User: How does a binder grip a stretch of strands and loops where small hydrophobic side chains lie among charged ones? The target is a phage head-tail joining protein from Actinomycetes, possibly just one domain of it, and the binder is a nanobody.

Target: MFFFDSLVRVRAGTRTDRGGNTVPDWSADKVVRVPVGQLNIQPSSQAEGSSTSSGAADPTRTAVVTGWRVQSAEGTRPDITAADRLEWRGMVLEVEGEVAEWSDPLTGAVHHVEFTMTRATG

Starting nanobody: QVQLQESGGGLVQAGGSLRLSCAASGSISSFDLVGWYRQAPGKQRELVAHSFSGGSTNYADSVKGRFTISRDNAKNTVYLQMNSLKPEDTAVYYCNAMSYRNEGLADDYWGQGTQVTVSS

Folding the sequences together gives this model.
């Protein structure tokens, strides 16, 4: 497995709303962006591609990638959390579920992380 | 304080080419990432191309095969060669550079933008 992929992690800043609560701030001047390298990014989920909805018979069923699995290289623990967004291949993506940390069974140290990411809708 | 200055934008007919330049006030070999983003009127800023210090590149699917990001470390300049331009490529193009500082932090520098307009 090769680890040639890279992306940008985007983390919200914070702001105080009208009720005094601390909430995420995704504005461009408040987000914190960090480059992350040494990744393997692969398709992990697909949906049926677009089909005609005009009442015609379904002309084709093509797989459209809807999610990607990310694995970091051995000995790396990129600072990515489930609340972060990711910039990759012209897309803004979100972590689906949790970021799994895998330990080296010999040392107990973090060996790598894995997660799934999907397109953010906004 | 790093400053980025874009140049090379302008008006071009569809099918034409432009080369954008981004001059940095510091050494570009020290950045973990250099890249180009674009923003069309009424749209969100989107990634066009990244060049990572480890040698990997990342292109938006809409520009693959047409656009090429490159670096000239001696001139501290990042380039975006844009070929086979389409009206959909019309946008303000921004240069971006990032340096990792430590856990959870990076320096994130942006240029002021250069207009690219592709006429049909």
């Amino acid at each position: 497995m090769f680890f040639f992929d890279s992306l940008v992690r985007v983390r919200a800043g914070t702001r105080t709303d009208r009720g005094g609560n601390t909430v995420p701030d995704w504005s461009a001047d408040k987000v914190v962006r960090v480059p992350v390298g040494q990744l393997n990014i692969q398709p992990s989920s697909q949906a049926e591609g677009s089909s005609t909805s005009s009442g015609a018979a379904d002309p084709t069923r093509t797989a459209v990638v809807t999610g990607w699995r990310v694995q970091s290289a051995e000995g790396t623990r990129p600072d990515i959390t489930a609340a972060d967004r990711l910039e990759w291949r012209g897309m803004v993506l979100e972590v689906e579920g949790e970021v799994a940390e895998w330990s080296d069974p010999l040392t107990g140290a973090v060996h790598h992380v894995e997660f799934t990411m999907t397109r953010a809708t906004g | 304080q790093v400053q980025l200055q874009e140049s090379g934008g302008g008006l071009v007919q569809a099918g034409g080419s432009l080369r954008l330049s981004c001059a940095a006030s510091g050494s570009i070999s020290s950045f973990d990432l250099v890249g180009w983003y674009r923003q069309a009127p009424g749209k969100q800023r989107e990634l066009v191309a990244h060049s990572f210090s480890g040698g990997s590149t990342n292109y938006a699917d809409s520009v693959k095969g047409r656009f090429t990001i490159s670096r000239d470390n001696a001139k501290n300049t990042v380039y975006l060669q844009m070929n086979s331009l389409k009206p959909e490529d019309t946008a303000v193009y921004y240069c971006n550079a990032m340096s990792y500082r430590n856990e959870g932090l990076a320096d994130d520098y942006w240029g002021q933008g250069t207009q690219v307009t592709v006429s049909s």

Expert: It has to cover nonpolar surface while offering partners to the charges it shields from water. Here the target presents Val8, Val34 and Pro35 on strands, along with Arg33 and Glu87, while its loops supply Phe4, Asp5, Ser6, Asp79 and Arg89. Numbering is sequential along each chain and follows no antibody scheme. None of these binders has been made or assayed; structures and outcomes alike are computed.

User: With the starting nanobody as parent, how does His50→Thr/Ser56→Val in CDR2 alter recognition of the target?

Expert: Predicted recognition worsens. In the parent, His50 rests against target Val8 and Ser56 hydrogen-bonds to target Ser6. Threonine has less reach and valine has no hydroxyl, so either swap could be why the mutant lacks a reliable pose. The parent stays.

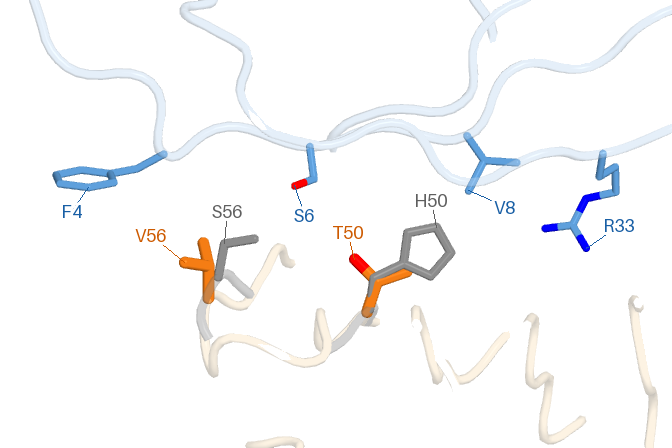
His50→Thr/Ser56→Val laid onto the parent's pose near target Phe4, Ser6, Val8 and Arg33, with old side chains gray, new ones orange and target residues blue. Only one of the repeated predictions is pictured each time, with dashes for its possible hydrogen bonds; the text counts only contacts that most of the models share.

User: Any binding penalty from Tyr100→Trp in CDR3?

Expert: Yes, a penalty is predicted. The binder's Tyr100 lies against target Val34, and with tryptophan there the complex becomes uncertain. The side chain remains aromatic, but its larger shape or missing hydroxyl may suit the spot poorly.

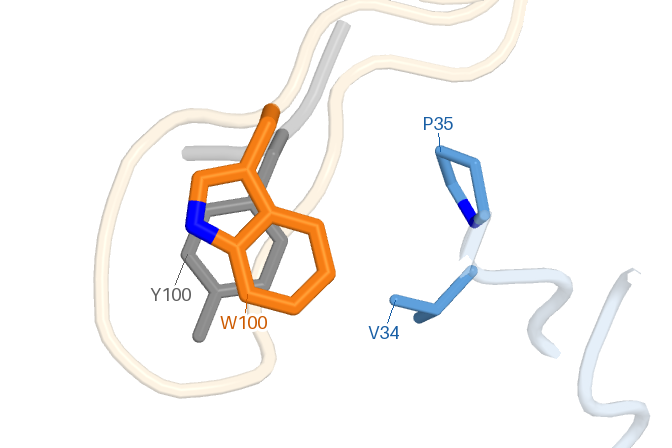
Tyr100→Trp beside target Val34 and Pro35.

User: True or false: relative to the parent, Asp32→Asn/Asn96→Gln would favor binding.

Expert: False; it is predicted to disfavor binding. Asp32 in CDR1 only grazes target Pro35, and Asn96 in CDR3 only grazes target Arg33. One swap removes a charge and the other lengthens an amide, but such faint contacts don't explain why the mutant has no dependable placement.

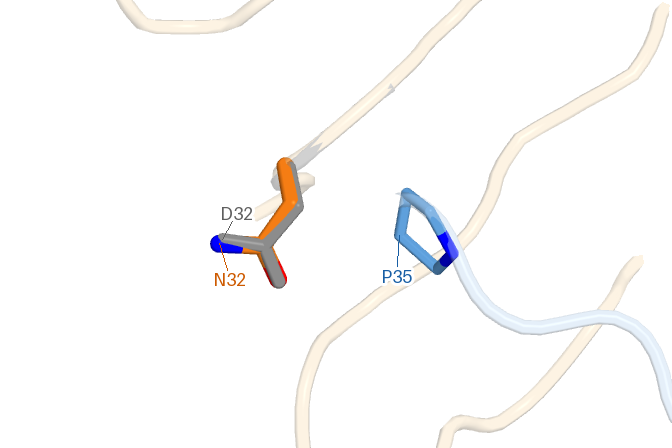
Asp32→Asn laid onto the parent's pose near target Pro35.

User: Does the Leu33→Met/Ser56→Pro mutant outperform the parent at binding?

Expert: Yes, by a wide predicted margin, and it becomes the parent. In CDR1, Leu33 sits against target Pro35, whereas Met33 just brushes target Val8, Arg33 and Pro35. In CDR2, Pro56 trades serine's hydrogen bond for packing along target Phe4, Asp5 and Ser6. Elsewhere, the binder's Met98 takes over from His50 on target Val8, and its Leu47 reaches target Glu87. Proline may stiffen the loop while supplying a compact surface, though the swaps arrive together and neither can claim the gain alone.

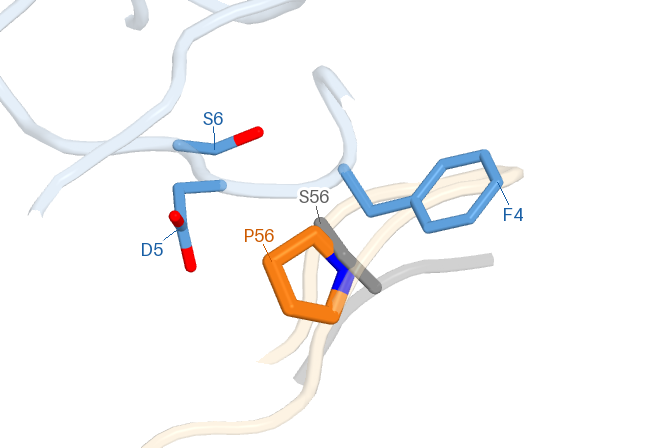
Ser56→Pro beside target Phe4, Asp5 and Ser6.

User: Is Phe52→Met/Pro56→Phe likely to be harmful to binding?

Expert: Yes, the prediction is severe harm. Phe52 in CDR2 spreads over target Ser6, Leu7, Val8 and Pro35, while Pro56 meets the adjoining target loop. The mutant replaces a flat ring with a flexible chain and a compact ring with a bulky one. Either could spoil the fit, and no convincing pose remains.

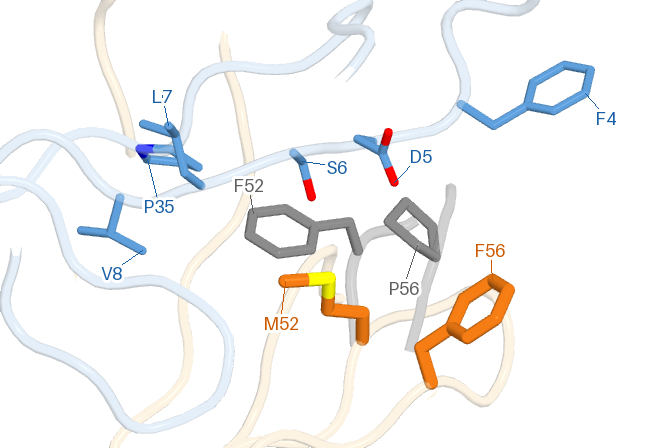
Phe52→Met/Pro56→Phe near target Phe4 through Val8 and Pro35.

User: How does Met33→Leu/Asp108→Glu change the way the binder recognises the target?

Expert: Modelled recognition worsens sharply, leaving the binding mode unresolved. Asp108 in CDR3 packs against target Arg33 and forms a salt bridge with it. Glutamate keeps the charge, but its extra carbon may misplace the carboxylate. The return to leucine also alters the light contacts of the binder's Met33, so the blame can't be assigned.

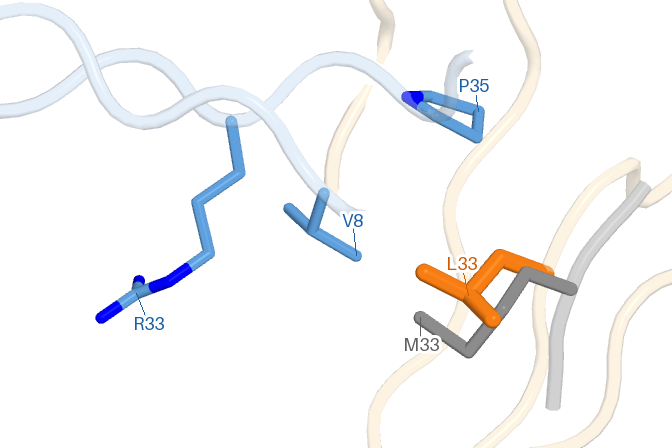
Met33→Leu near target Val8, Arg33 and Pro35.

User: Is there a binding penalty for Pro56→Arg/Tyr100→Phe?

Expert: Yes, the predictions show one. Arg56 keeps contact with target Phe4 but gives up proline's packing against Asp5 and Ser6, while Phe100 still meets target Val34. The binder's His50 regains target Val8, its Asn58 hydrogen-bonds to the backbone of target Arg89, and its Leu47 leaves target Glu87. That resembles the starting arrangement, hinting that proline helps seat CDR2.

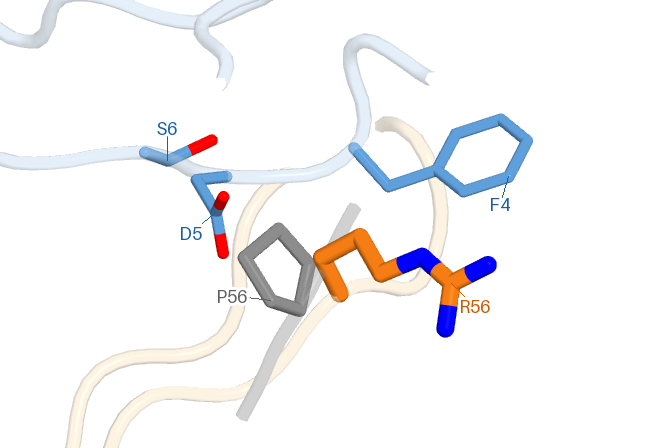
Pro56→Arg beside target Phe4, Asp5 and Ser6.

User: True or false: Tyr100→Phe on its own would favor binding.

Expert: False; it is expected to disfavor binding strongly. Only a hydroxyl is removed from the ring that touches target Val34, yet the mutant has no trustworthy pose. The contacts show no hydrogen bond for that hydroxyl, and the same swap does less damage alongside Arg56, so the size of this loss is unexplained.

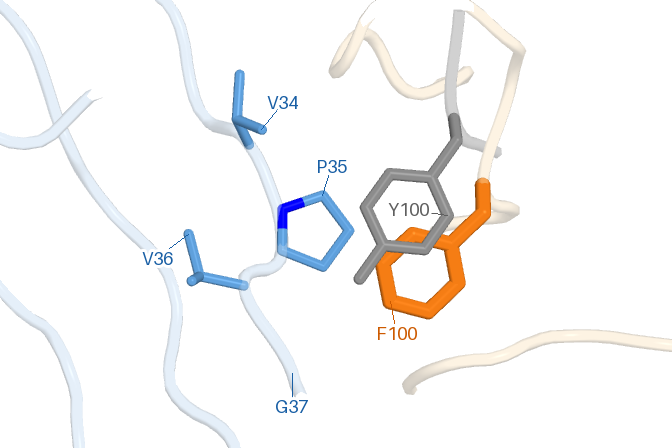
Tyr100→Phe near target Val34, Pro35, Val36 and Gly37.

User: Does Phe52→Tyr/Gly104→Pro bind better than the parent?

Expert: No, it is predicted to underperform badly, with no clear docking position. Tyrosine adds a polar group to the ring covering target Leu7, Val8 and Pro35. Gly104 in CDR3 skims target Arg9, Val32, Val34 and Asp79, and proline would restrict the backbone there. This mutant can't separate the two effects.

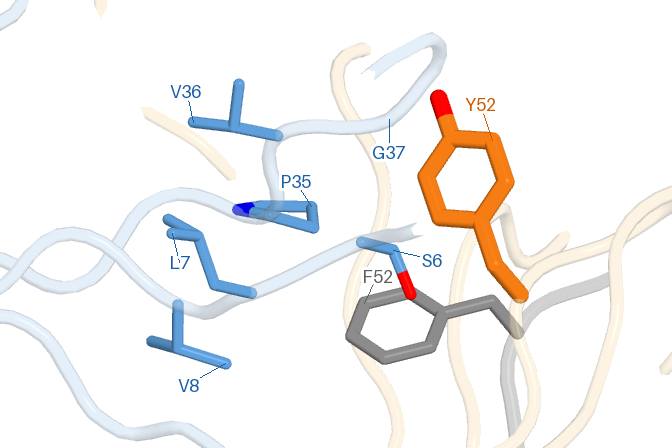
Phe52→Tyr near target Ser6, Leu7, Val8 and Pro35 through Gly37.

User: Is Tyr100→Gly likely to hurt binding?

Expert: Yes, it is likely harmful according to the model. Packing against target Val34 disappears, Gly100 only just reaches target Pro35, and the binder's Leu47 loses target Glu87. Still, a pose survives and the loss is milder than with phenylalanine alone, so side-chain size can't be the whole story.

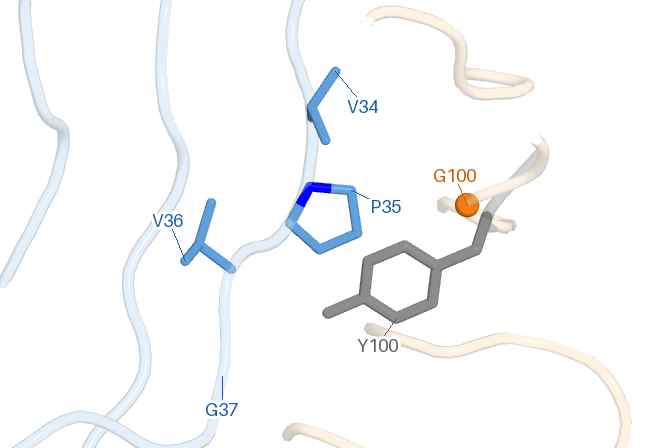
Tyr100→Gly near target Val34, Pro35, Val36 and Gly37.

User: What does Met33→Trp/Tyr100→Thr do to recognition?

Expert: Predicted recognition gets much worse, and the mutant can't be placed with confidence. Tryptophan may crowd the space where the binder's Met33 lightly meets target Val8, Arg33 and Pro35. Threonine takes away the ring on target Val34, and its own hydroxyl sits much closer to the backbone than tyrosine's. Either could contribute.

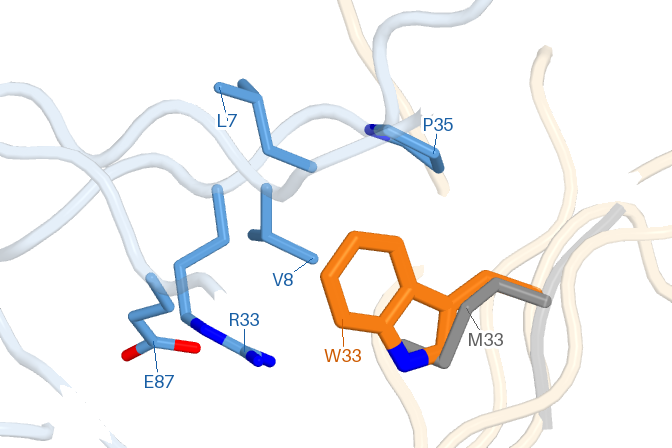
Met33→Trp laid onto the parent's pose near target Leu7, Val8, Arg33, Pro35 and Glu87.

User: Any cost to binding from Met33→Leu/Ser99→Thr?

Expert: Yes, a heavy computed cost, again without a settled pose. Ser99 in CDR3 has no persistent target contact, though a branched replacement might reshape the loop. Both mutants that restore the binder's Leu33 fare far worse, suggesting that unbranched methionine fits better near target Val8 and Pro35. Each carries another swap, so that remains an inference.

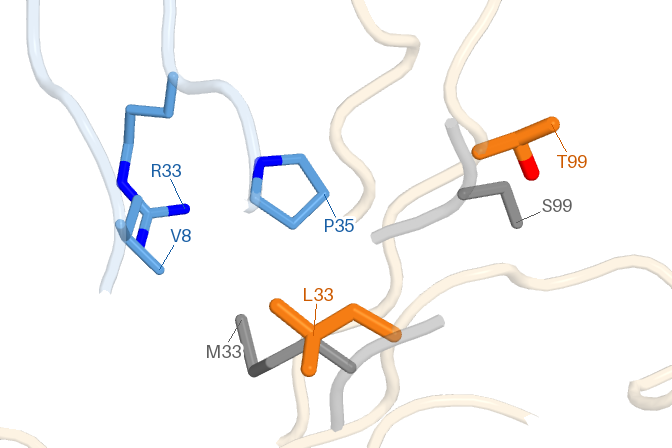
Met33→Leu/Ser99→Thr near target Val8, Arg33 and Pro35.

User: True or false: Phe52→Tyr alone would favor binding over the parent.

Expert: False; predicted binding falls steeply. Phenylalanine's packing across target Ser6, Leu7, Val8 and Pro35 gives way to an uncertain complex. The added hydroxyl may lack room or a partner on this largely nonpolar patch. This swap is enough to account for the earlier loss alongside Pro104, leaving that proline's own effect unknown.

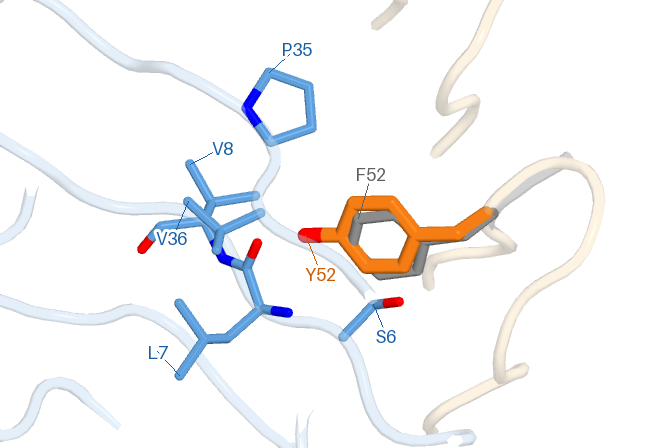
Phe52→Tyr laid onto the parent's pose near target Ser6, Leu7, Val8, Pro35 and Val36.

User: Does the Gly104→His mutant outperform the parent?

Expert: Yes, it outperforms in the predictions and becomes the new parent. Where glycine makes only glancing contacts, His104 packs against target Asp79 and hydrogen-bonds to it. The binder's neighbouring Glu103 also settles against Asp79. An imidazole can donate a hydrogen bond to a carboxylate, which plausibly anchors this part of CDR3.

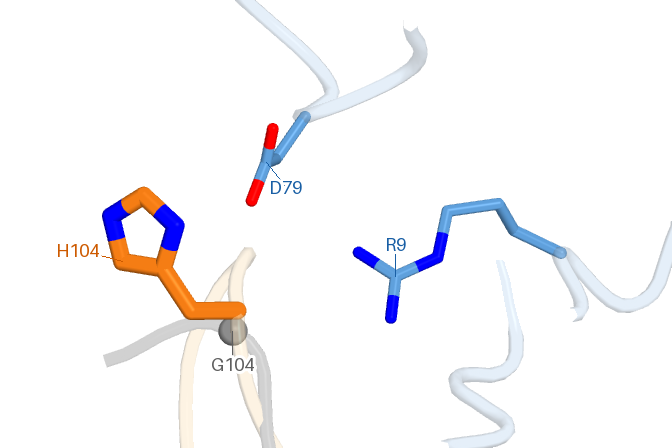
Gly104→His near target Arg9 and Asp79.

User: Is Tyr100→Ala/Asp108→Phe likely to be harmful?

Expert: Yes, very harmful by prediction, and no credible pose emerges. In this parent, Tyr100 covers both target Val34 and Pro35, which alanine is probably too small to do. Phenylalanine also cannot replace the salt bridge from the binder's Asp108 to target Arg33. Their shares of the loss are unknown.

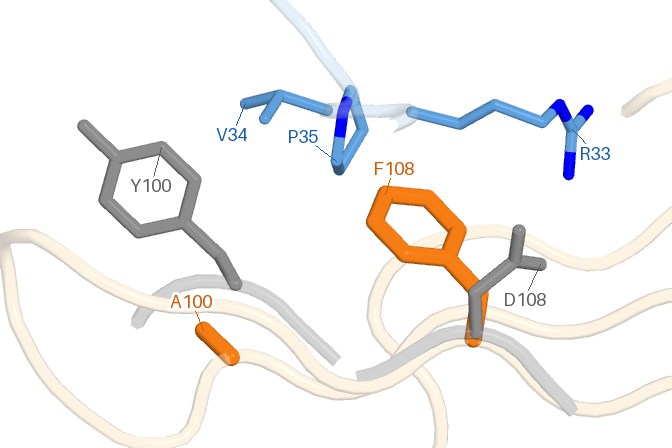
Tyr100→Ala/Asp108→Phe laid onto the parent's pose near target Arg33, Val34 and Pro35.

User: How does Met98→Leu/Asn102→Asp in CDR3 alter recognition?

Expert: Predicted recognition improves, and both swaps are kept. Leu98 retains methionine's packing against target Val8, Arg33 and Pro35 but lets go of Val34. Asp102, like the asparagine, only brushes target Val34. Leucine is less flexible and may cost less to fix in place, but the contacts don't explain the gain or say which swap provides it.

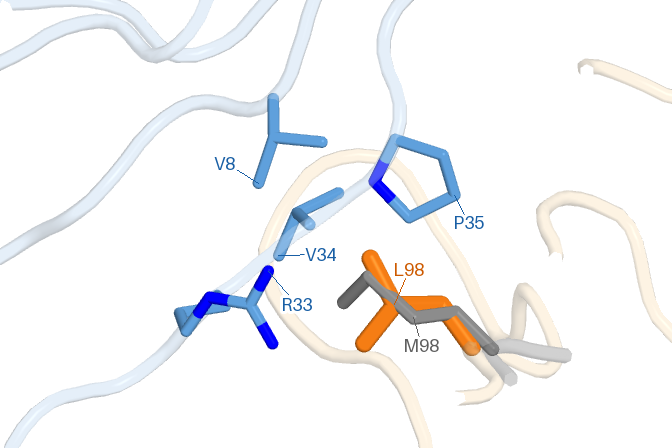
Met98→Leu near target Val8, Arg33, Val34 and Pro35.

User: Which design comes out best overall?

Expert: That last mutant, which carries Leu33→Met/Ser56→Pro/Met98→Leu/Asn102→Asp/Gly104→His. Its predicted binding is far better than the starting nanobody's, and its interface is modelled with confidence.

Final nanobody: QVQLQESGGGLVQAGGSLRLSCAASGSISSFDMVGWYRQAPGKQRELVAHSFSGGPTNYADSVKGRFTISRDNAKNTVYLQMNSLKPEDTAVYYCNALSYRDEHLADDYWGQGTQVTVSS

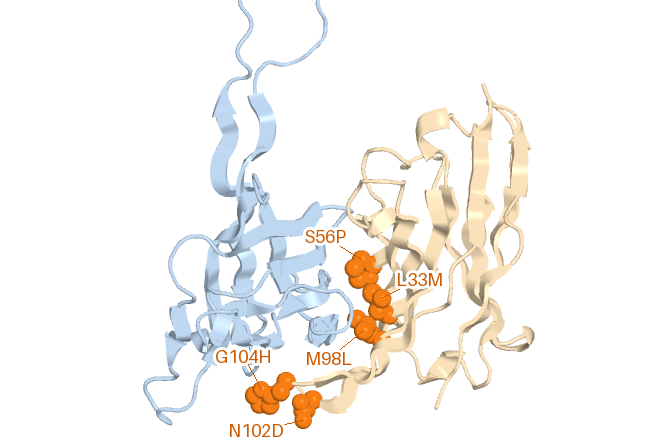
The whole final complex, with the target pale blue, the binder pale orange and side chains that differ from the start as orange spheres.

User: So what does this target want from a binder?

Expert: The predictions favor a close-fitting hydrophobic centre with polar partners around it. The binder's Phe52 and Leu98 cover target Val8 and Pro35, while its Tyr100 and Ala106 cover target Val34. Compact Pro56 lies along target Asp5 and Ser6, and is favored together with the binder's flexible Met33.

Among the charges, target Arg33 takes a salt bridge from Asp108 and hydrogen bonds from Asn96 and framework Tyr37, which also bonds to target Glu87. Target Asp79 favors a hydrogen-bond donor such as His104. The binder's Leu47 and Asn58 add packing at target Glu87 and Arg89, respectively.

The predictions argue most directly against adding a hydroxyl to the binder's Phe52 or replacing its Tyr100, even with another aromatic. On weaker evidence from paired swaps, they also disfavor large side chains at binder position 56, leucine or tryptophan in place of Met33, and lengthening or neutralising Asp108.